Antibody Fv variants against immunity protein 50

The binder covered an acidic loop, its flanking strands, a neighbouring stretch of sheet and a small piece of helix on immunity protein 50, from a polymorphic toxin system of Pseudomonadota. Every structure and outcome described here was computed, and none was measured.

Target sequence, possibly one domain of the protein: MTLHFLDFDYSEDEEGTGTWDAMASVPTDRLPELLAEITALLDWAHTEFGALRGPVETGGLWDYDLQCERDGLPLLALGFDIHERQIHPRPQSQPQAWVTLTLSLSGGPAFAAAFVDRFGAT

Starting Fv: VH: QVQLVQSGAEVKKPGASVKVSCKASGYTFTNYVSHWVRQAPGQGLEWMGRIDLEVPMTHYAPRLQDRVTMTRDTSTSTVYMELSSLRSEDTAVYYCARKLNPEQEYWGQGTTVTVSS VL: DVVMTQSPLSLPVTLGQPASISCKSSQSLLNRFGKTKLNWFQQRPGQSPRRLIYEVSNRDSGVPDRFSGSGSGTDFTLKISRVEAEDVGVYYCMQGNKAPATFGQGTRLEIK

Here is the predicted structure of the unmutated complex.
Amino acid sequence: MTLHFLDFDYSEDEEGTGTWDAMASVPTDRLPELLAEITALLDWAHTEFGALRGPVETGGLWDYDLQCERDGLPLLALGFDIHERQIHPRPQSQPQAWVTLTLSLSGGPAFAAAFVDRFGAT
Amino acid sequence: QVQLVQSGAEVKKPGASVKVSCKASGYTFTNYVSHWVRQAPGQGLEWMGRIDLEVPMTHYAPRLQDRVTMTRDTSTSTVYMELSSLRSEDTAVYYCARKLNPEQEYWGQGTTVTVSS
Amino acid sequence: DVVMTQSPLSLPVTLGQPASISCKSSQSLLNRFGKTKLNWFQQRPGQSPRRLIYEVSNRDSGVPDRFSGSGSGTDFTLKISRVEAEDVGVYYCMQGNKAPATFGQGTRLEIK
């Protein structure tokens, strides 16, 4: 799958746990496209690894953190709803404003291998 | 009683290779990450890399990546570190280290490698 | 690579007095998914290193409670509340958050 908005920076700790960090800033009229890309990624991750989402330190295979920043508004935490297969809450902003989404992933070696296989990038 | 026992001291010429062993006892070593750290005489500690013993994966320090190889032998509970194309600046004490759990980390006794002409 | 800078590099201390060692990282070690892997090691003369503190502030099994660690982000501190003769040696901080793991230069603790 080709990612159009997200460009991940990869780092790995001394025990082999990886972290992927991406940030994308878009004008409000492009926010639906960015959310669709993030939805596709998180839907894939939940389909392949959903039973074991949680901190790697407690036996989880992967985890994520999704934050939304909008000028003049508090930072908004977003999540993937597994039943509706959508991101909630849906961020709202003024027309012509910019919205910044920050997506971070954490995962062990099995998740890392699957991520590279699916997206071909670190 | 967890113990890491390393192979004995080695003297090598420049351009040779050295292979240091680290044998574990007192636990099943396939469930733990093993690290290698070296210390040049009078100097601090340098991380060389790690090997994941359960699903063998390695990660080497970039400065050593072209010369270091880490392997394991689960039948003997032993990990190995091999450093090739030795130089005089590779003279150091080489340590293996492993975590048993977050609260307990064990270190081998160290293996002195001397590289001299 | 993340650079770890310790101060002081030499620390003479009177028995029974406190000691404090600073460690600064060139990059933030904050980790939103897990722990900050900032560790402290002791190396007594002629011995292998021994981990004292893991994840900033947790003592390893068997480490006396006179040792404590603190800090966040880029600034970290190891404290010894009352120095004893057995504490002589070199102390290293190390970060394990971003491979390659990197150590500080070491702080030599001596009894004066």

Residues were numbered sequentially along each chain, without an antibody numbering scheme. In the starting model, the heavy-chain CDRs and light-chain CDR-L3 gathered around target E12, D13, E14 and E15, while CDR-L1 reached across the sheet. Each step was made on the current lead and compared with it, beginning with the starting Fv.

Step 1. With heavy-chain M57D, in CDR-H2, the modelled interface improved. The methionine had rested against target P109 in the helix, whereas the aspartate only grazed it. Elsewhere, heavy-chain H35 gained a hydrogen bond to target E15, heavy-chain K99 lost its salt bridge to target E14, and light-chain K37 stopped packing against target D13. A smaller, polar side chain may have suited this site, although the contacts gave no clear reason. The change was carried forward.

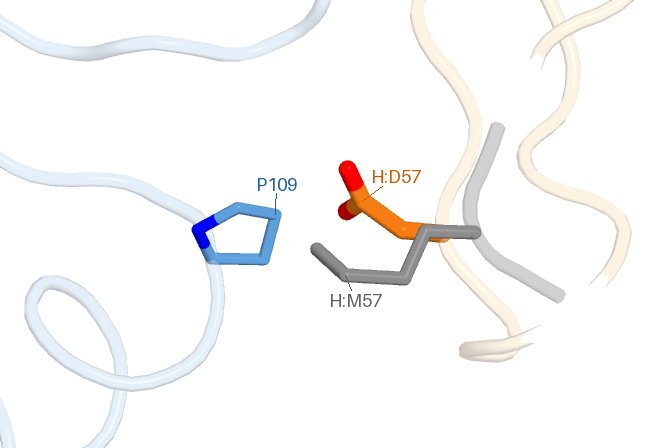
Heavy-chain M57D beside target P109, with the old side chain in gray, the new one in orange and the target residue in blue. Dashes in these pictures mark polar contacts in a single prediction; only those that persist from model to model count as bonds in the text.

Step 2. Heavy-chain H59N, in CDR-H2, was paired with light-chain N97K, in CDR-L3, and the variant was expected to be a much weaker binder. The histidine had lain against target E12 and hydrogen-bonded to it, while light-chain N97 had only brushed target E12 and D13. The variant could not be placed on the target with confidence, and this step alone could not separate the two changes. Neither was kept.

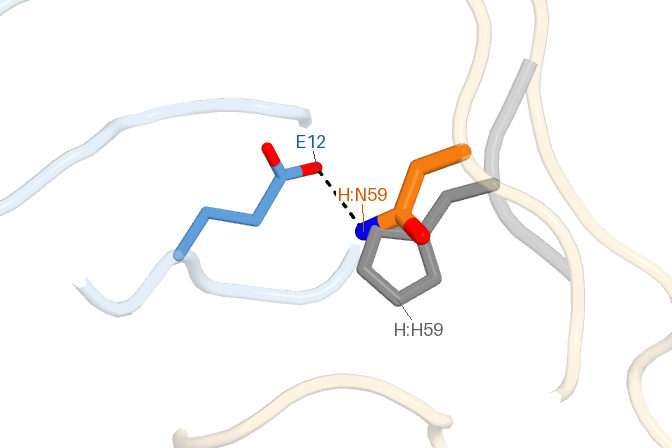
Heavy-chain H59N with target E12.

Step 3. Heavy-chain V33N, in CDR-H1, together with heavy-chain H59N left the modelled interface about as good as before. The valine had made scant contact with target E14 and E15, and its replacement hydrogen-bonded to both the backbone and side chain of E15. Heavy-chain N59 kept a hydrogen bond to target E12 but lost the ring's packing, and heavy-chain K99 regained its salt bridge to target E14. Gains and losses may have cancelled, and the current lead stood. The tolerance of H59N here cast suspicion on light-chain N97K in step 2.

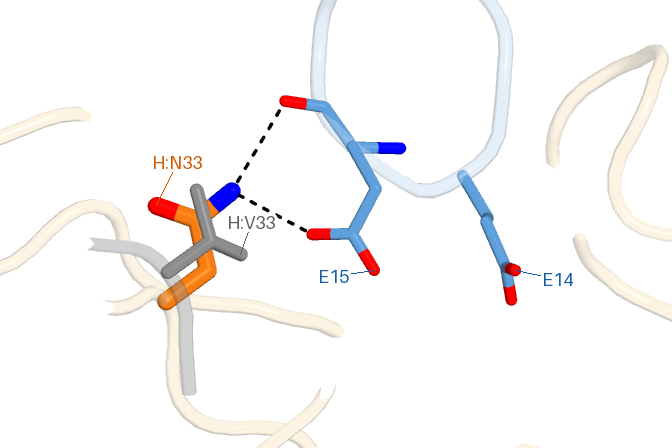
Heavy-chain V33N with target E14 and E15.

Step 4. After light-chain G96K, in CDR-L3, the modelled interface deteriorated sharply. The glycine had formed a backbone-to-backbone hydrogen bond with target E14, and with lysine no reliable binding pose emerged. A positive charge might seem to suit an acidic loop, but such a close approach of backbones probably left no room for a long side chain. The glycine stayed.

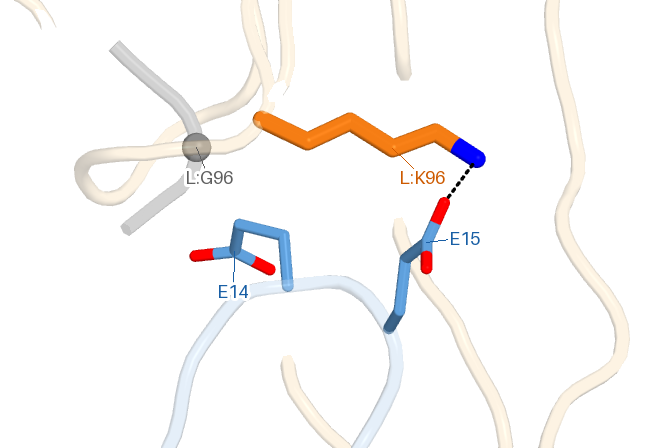
Light-chain G96K with target E14 and E15.

Step 5. Light-chain A99S, in CDR-L3, was expected to give a weaker binder. The serine preserved the alanine's backbone hydrogen bond to target E12 and added packing there. However, hydrogen bonds from heavy-chain H35 to target E15 and from heavy-chain H59 to target E12 disappeared, as did the packing of light-chain R32 against target D65. The hydroxyl may have unsettled the surrounding fit, and the change was dropped.

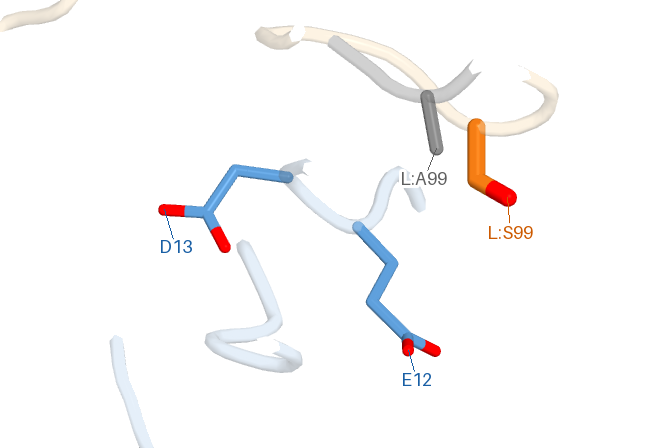
Light-chain A99S with target E12 and D13.

Step 6. Light-chain R32S, in CDR-L1, came with light-chain K98Y, in CDR-L3, and the modelled interface improved. The arginine's packing and salt bridge with target D65 gave way to serine hydrogen bonds with target D21 and S104 on the sheet. The lysine had hardly reached target E12 and D13, whereas the tyrosine settled against target S11. Light-chain K35 also gained a salt bridge to target E57, light-chain K37 again packed against target D13, and light-chain F33 lost its packing with target D65. Either the short polar side chain or the new aromatic surface could have helped, and both entered the current lead.

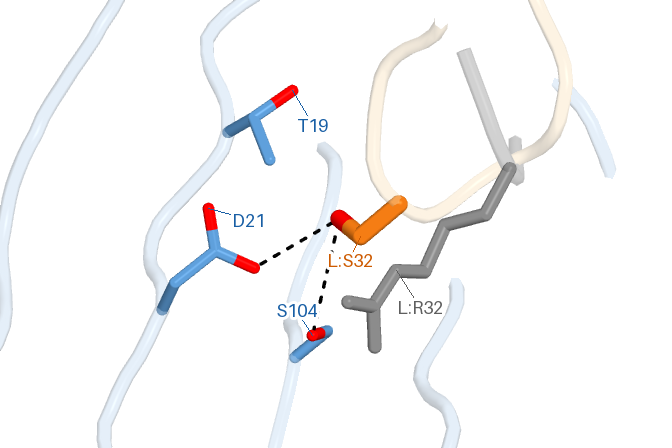
Light-chain R32S with target T19, D21 and S104, the old binder laid onto the new pose.

Step 7. The modelled interface deteriorated with light-chain S32T. The threonine leaned on target S104 but lacked the serine's hydrogen bonds to target D21 and S104. Its extra methyl group probably kept the hydroxyl from lining up with those partners. The serine was retained.

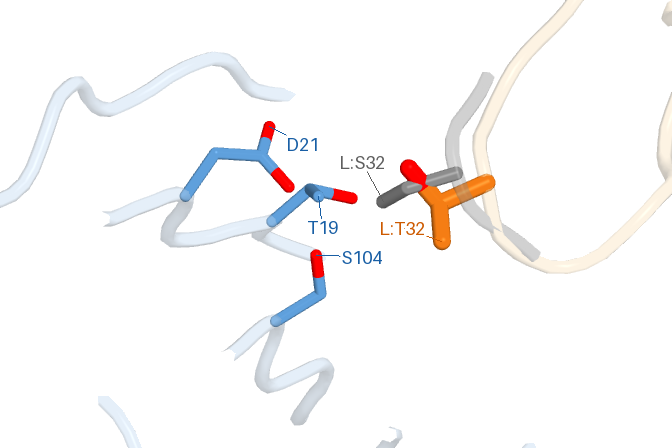
Light-chain S32T with target T19, D21 and S104.

Step 8. The variant carrying heavy-chain H35K, in CDR-H1, was expected to be a stronger binder. The histidine had packed against target E14 and hydrogen-bonded to target E15. The lysine instead formed a salt bridge with target E14, which also gained a hydrogen bond and packing from heavy-chain framework residue W47. Being longer and more reliably charged than histidine, lysine plausibly anchored this glutamate better. This variant became the current lead.

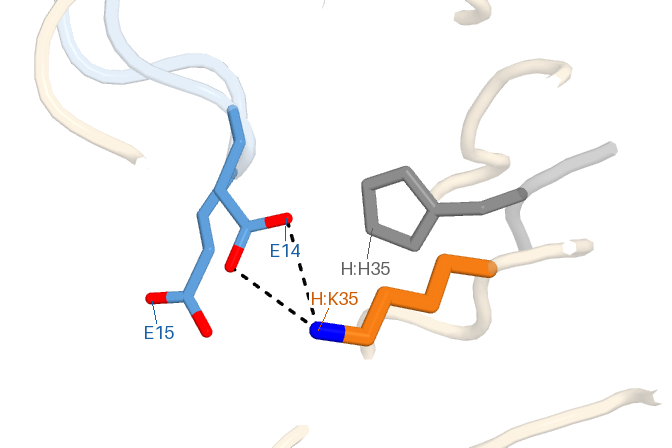
Heavy-chain H35K with target E14 and E15.

Step 9. Light-chain N97Y made the modelled interface deteriorate greatly. The asparagine had only skimmed target E12 and D13, and the tyrosine was just as loosely engaged with those residues and target S11. Heavy-chain K35 gained packing against target E14, while light-chain F33 lost it against target T19. These small shifts did not explain so large a drop, though the asparagine may have helped shape CDR-L3. It was left in place.

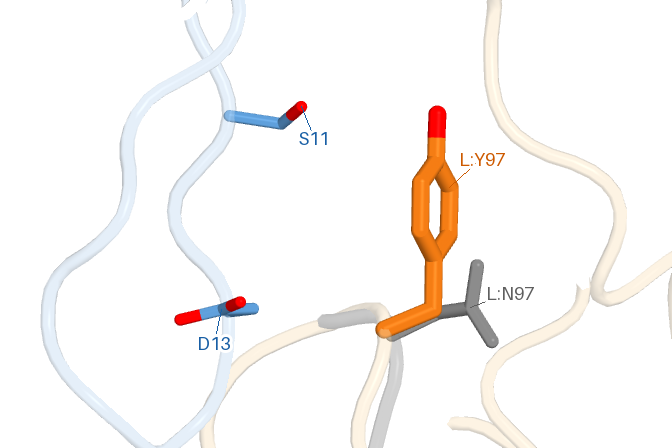
Light-chain N97Y with target S11 and D13.

Step 10. With light-chain A99T, a weaker binder was expected. The threonine kept the backbone pairing with target E12 and added hydrogen bonds to the backbone of target E12 and D13, but heavy-chain W47 lost its hydrogen bond to target E14. As with serine, a hydroxyl here seemed to buy local contact at the expense of the heavy chain's hold on the glutamates. The current lead kept its alanine.

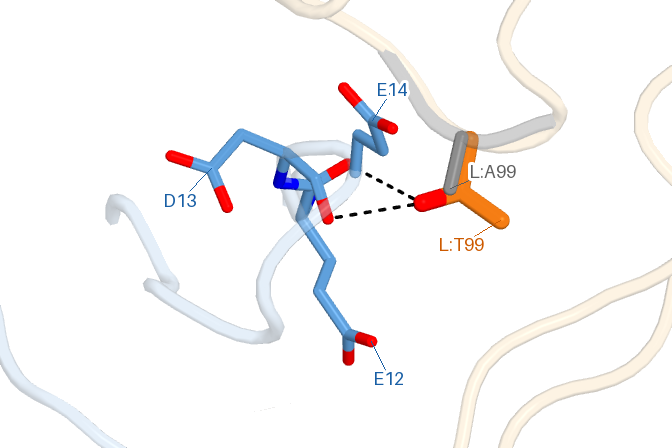
Light-chain A99T with target E12, D13 and E14.

Step 11. Heavy-chain D57S made no appreciable difference to predicted binding. In the current lead the aspartate now sat against target P109, and the serine did likewise. This suggested that the gain in step 1 owed more to small size or polarity than to negative charge. The aspartate remained.

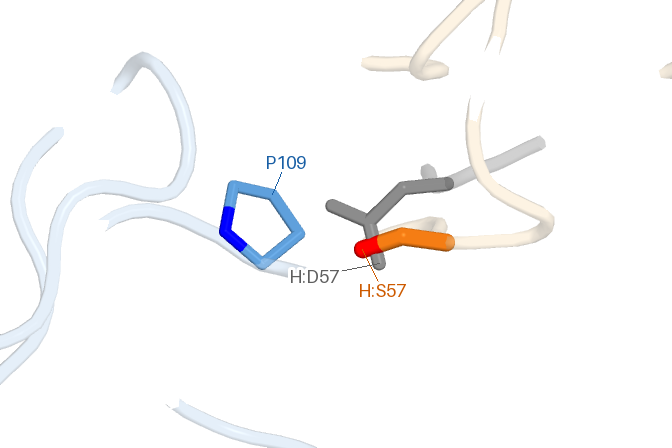
Heavy-chain D57S with target P109.

Step 12. Light-chain F33V, in CDR-L1, was expected to yield a far weaker binder. The phenylalanine had spread across target T19, D63, Y64, S104, L105 and S106, whereas the valine just reached S106. A short, branched side chain apparently could not replace a broad ring lying on the sheet. The change was discarded.

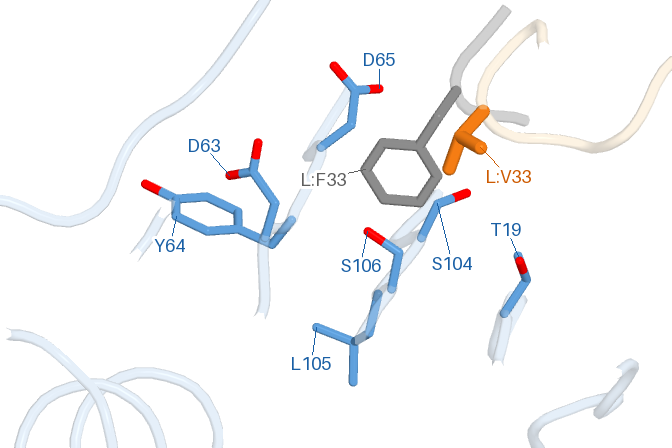
Light-chain F33V with target T19, D63, Y64, D65, S104, L105 and S106.

Step 13. When light-chain G96Y and N97D were combined, the modelled interface deteriorated severely. The glycine had supplied its backbone bond to target E14 and the asparagine its faint contact with target E12 and D13, but the variant had no trustworthy pose. Crowding at light-chain position 96 would fit step 4, and the acidic stretch may also have repelled the aspartate. Neither change was tested alone or carried forward.

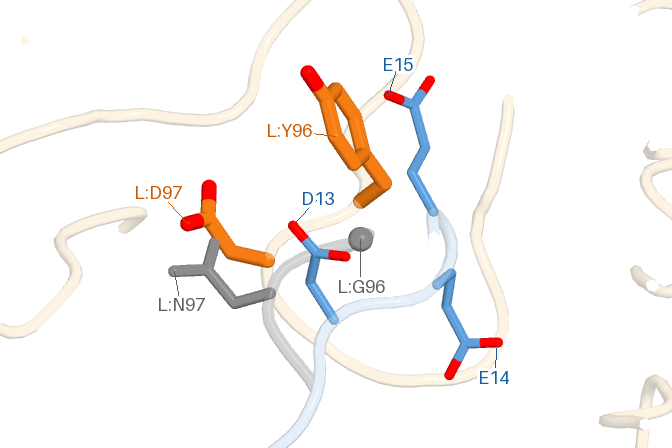
Light-chain G96Y and N97D with target D13, E14 and E15.

Step 14. Light-chain S32Y, together with light-chain A101R in CDR-L3, was expected to make a much weaker binder. The serine had hydrogen-bonded to target D21 and S104, and the alanine had nestled against target E14. The variant's placement was too uncertain to show new contacts. Both changes put bulky side chains where small ones had met the target, so either could have clashed. The current lead was unchanged.

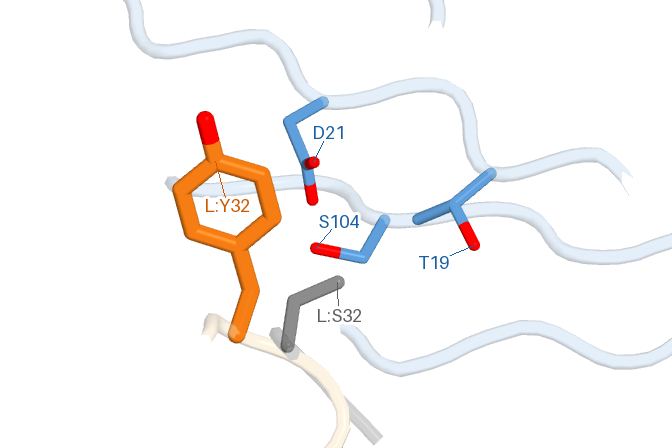
Light-chain S32Y with target T19, D21 and S104, the variant laid onto the earlier design's pose.

The best design overall was the lead from step 8: VH: QVQLVQSGAEVKKPGASVKVSCKASGYTFTNYVSKWVRQAPGQGLEWMGRIDLEVPDTHYAPRLQDRVTMTRDTSTSTVYMELSSLRSEDTAVYYCARKLNPEQEYWGQGTTVTVSS VL: DVVMTQSPLSLPVTLGQPASISCKSSQSLLNSFGKTKLNWFQQRPGQSPRRLIYEVSNRDSGVPDRFSGSGSGTDFTLKISRVEAEDVGVYYCMQGNYAPATFGQGTRLEIK

It carried heavy-chain H35K and M57D with light-chain R32S and K98Y. It was expected to be a much stronger binder than the starting Fv, and its interface was predicted with moderate confidence.

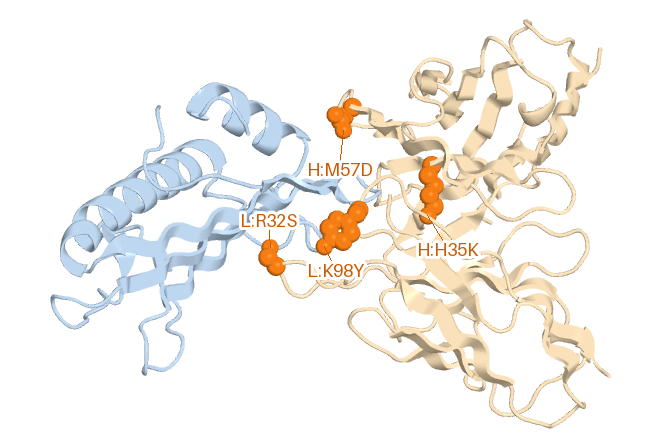
The whole final complex, with the target in pale blue, the binder in pale orange and the side chains that differ from the start as orange spheres.

Against this target, the predictions favored positive charges and hydrogen-bond donors around the acidic stretch: heavy-chain R50 and H59 for target E12, light-chain K37 for target D13, heavy-chain K35 and W47 for target E14, and heavy-chain K99 for target E15. Where the backbones paired, they favored the small light-chain G96 and A99. On the sheet they favored an aromatic ring at light-chain 33 and serine at light-chain 32, the latter introduced alongside light-chain Y98 against target S11. Near target P109, aspartate and serine served about equally at heavy-chain 57. The predictions disfavored bulk at light-chain 96 even when positively charged, hydroxyls at light-chain 99, branching at light-chain 32 and loss of the ring at light-chain 33. They also argued for keeping light-chain N97 despite its slight contact, although only tyrosine was tried there on its own.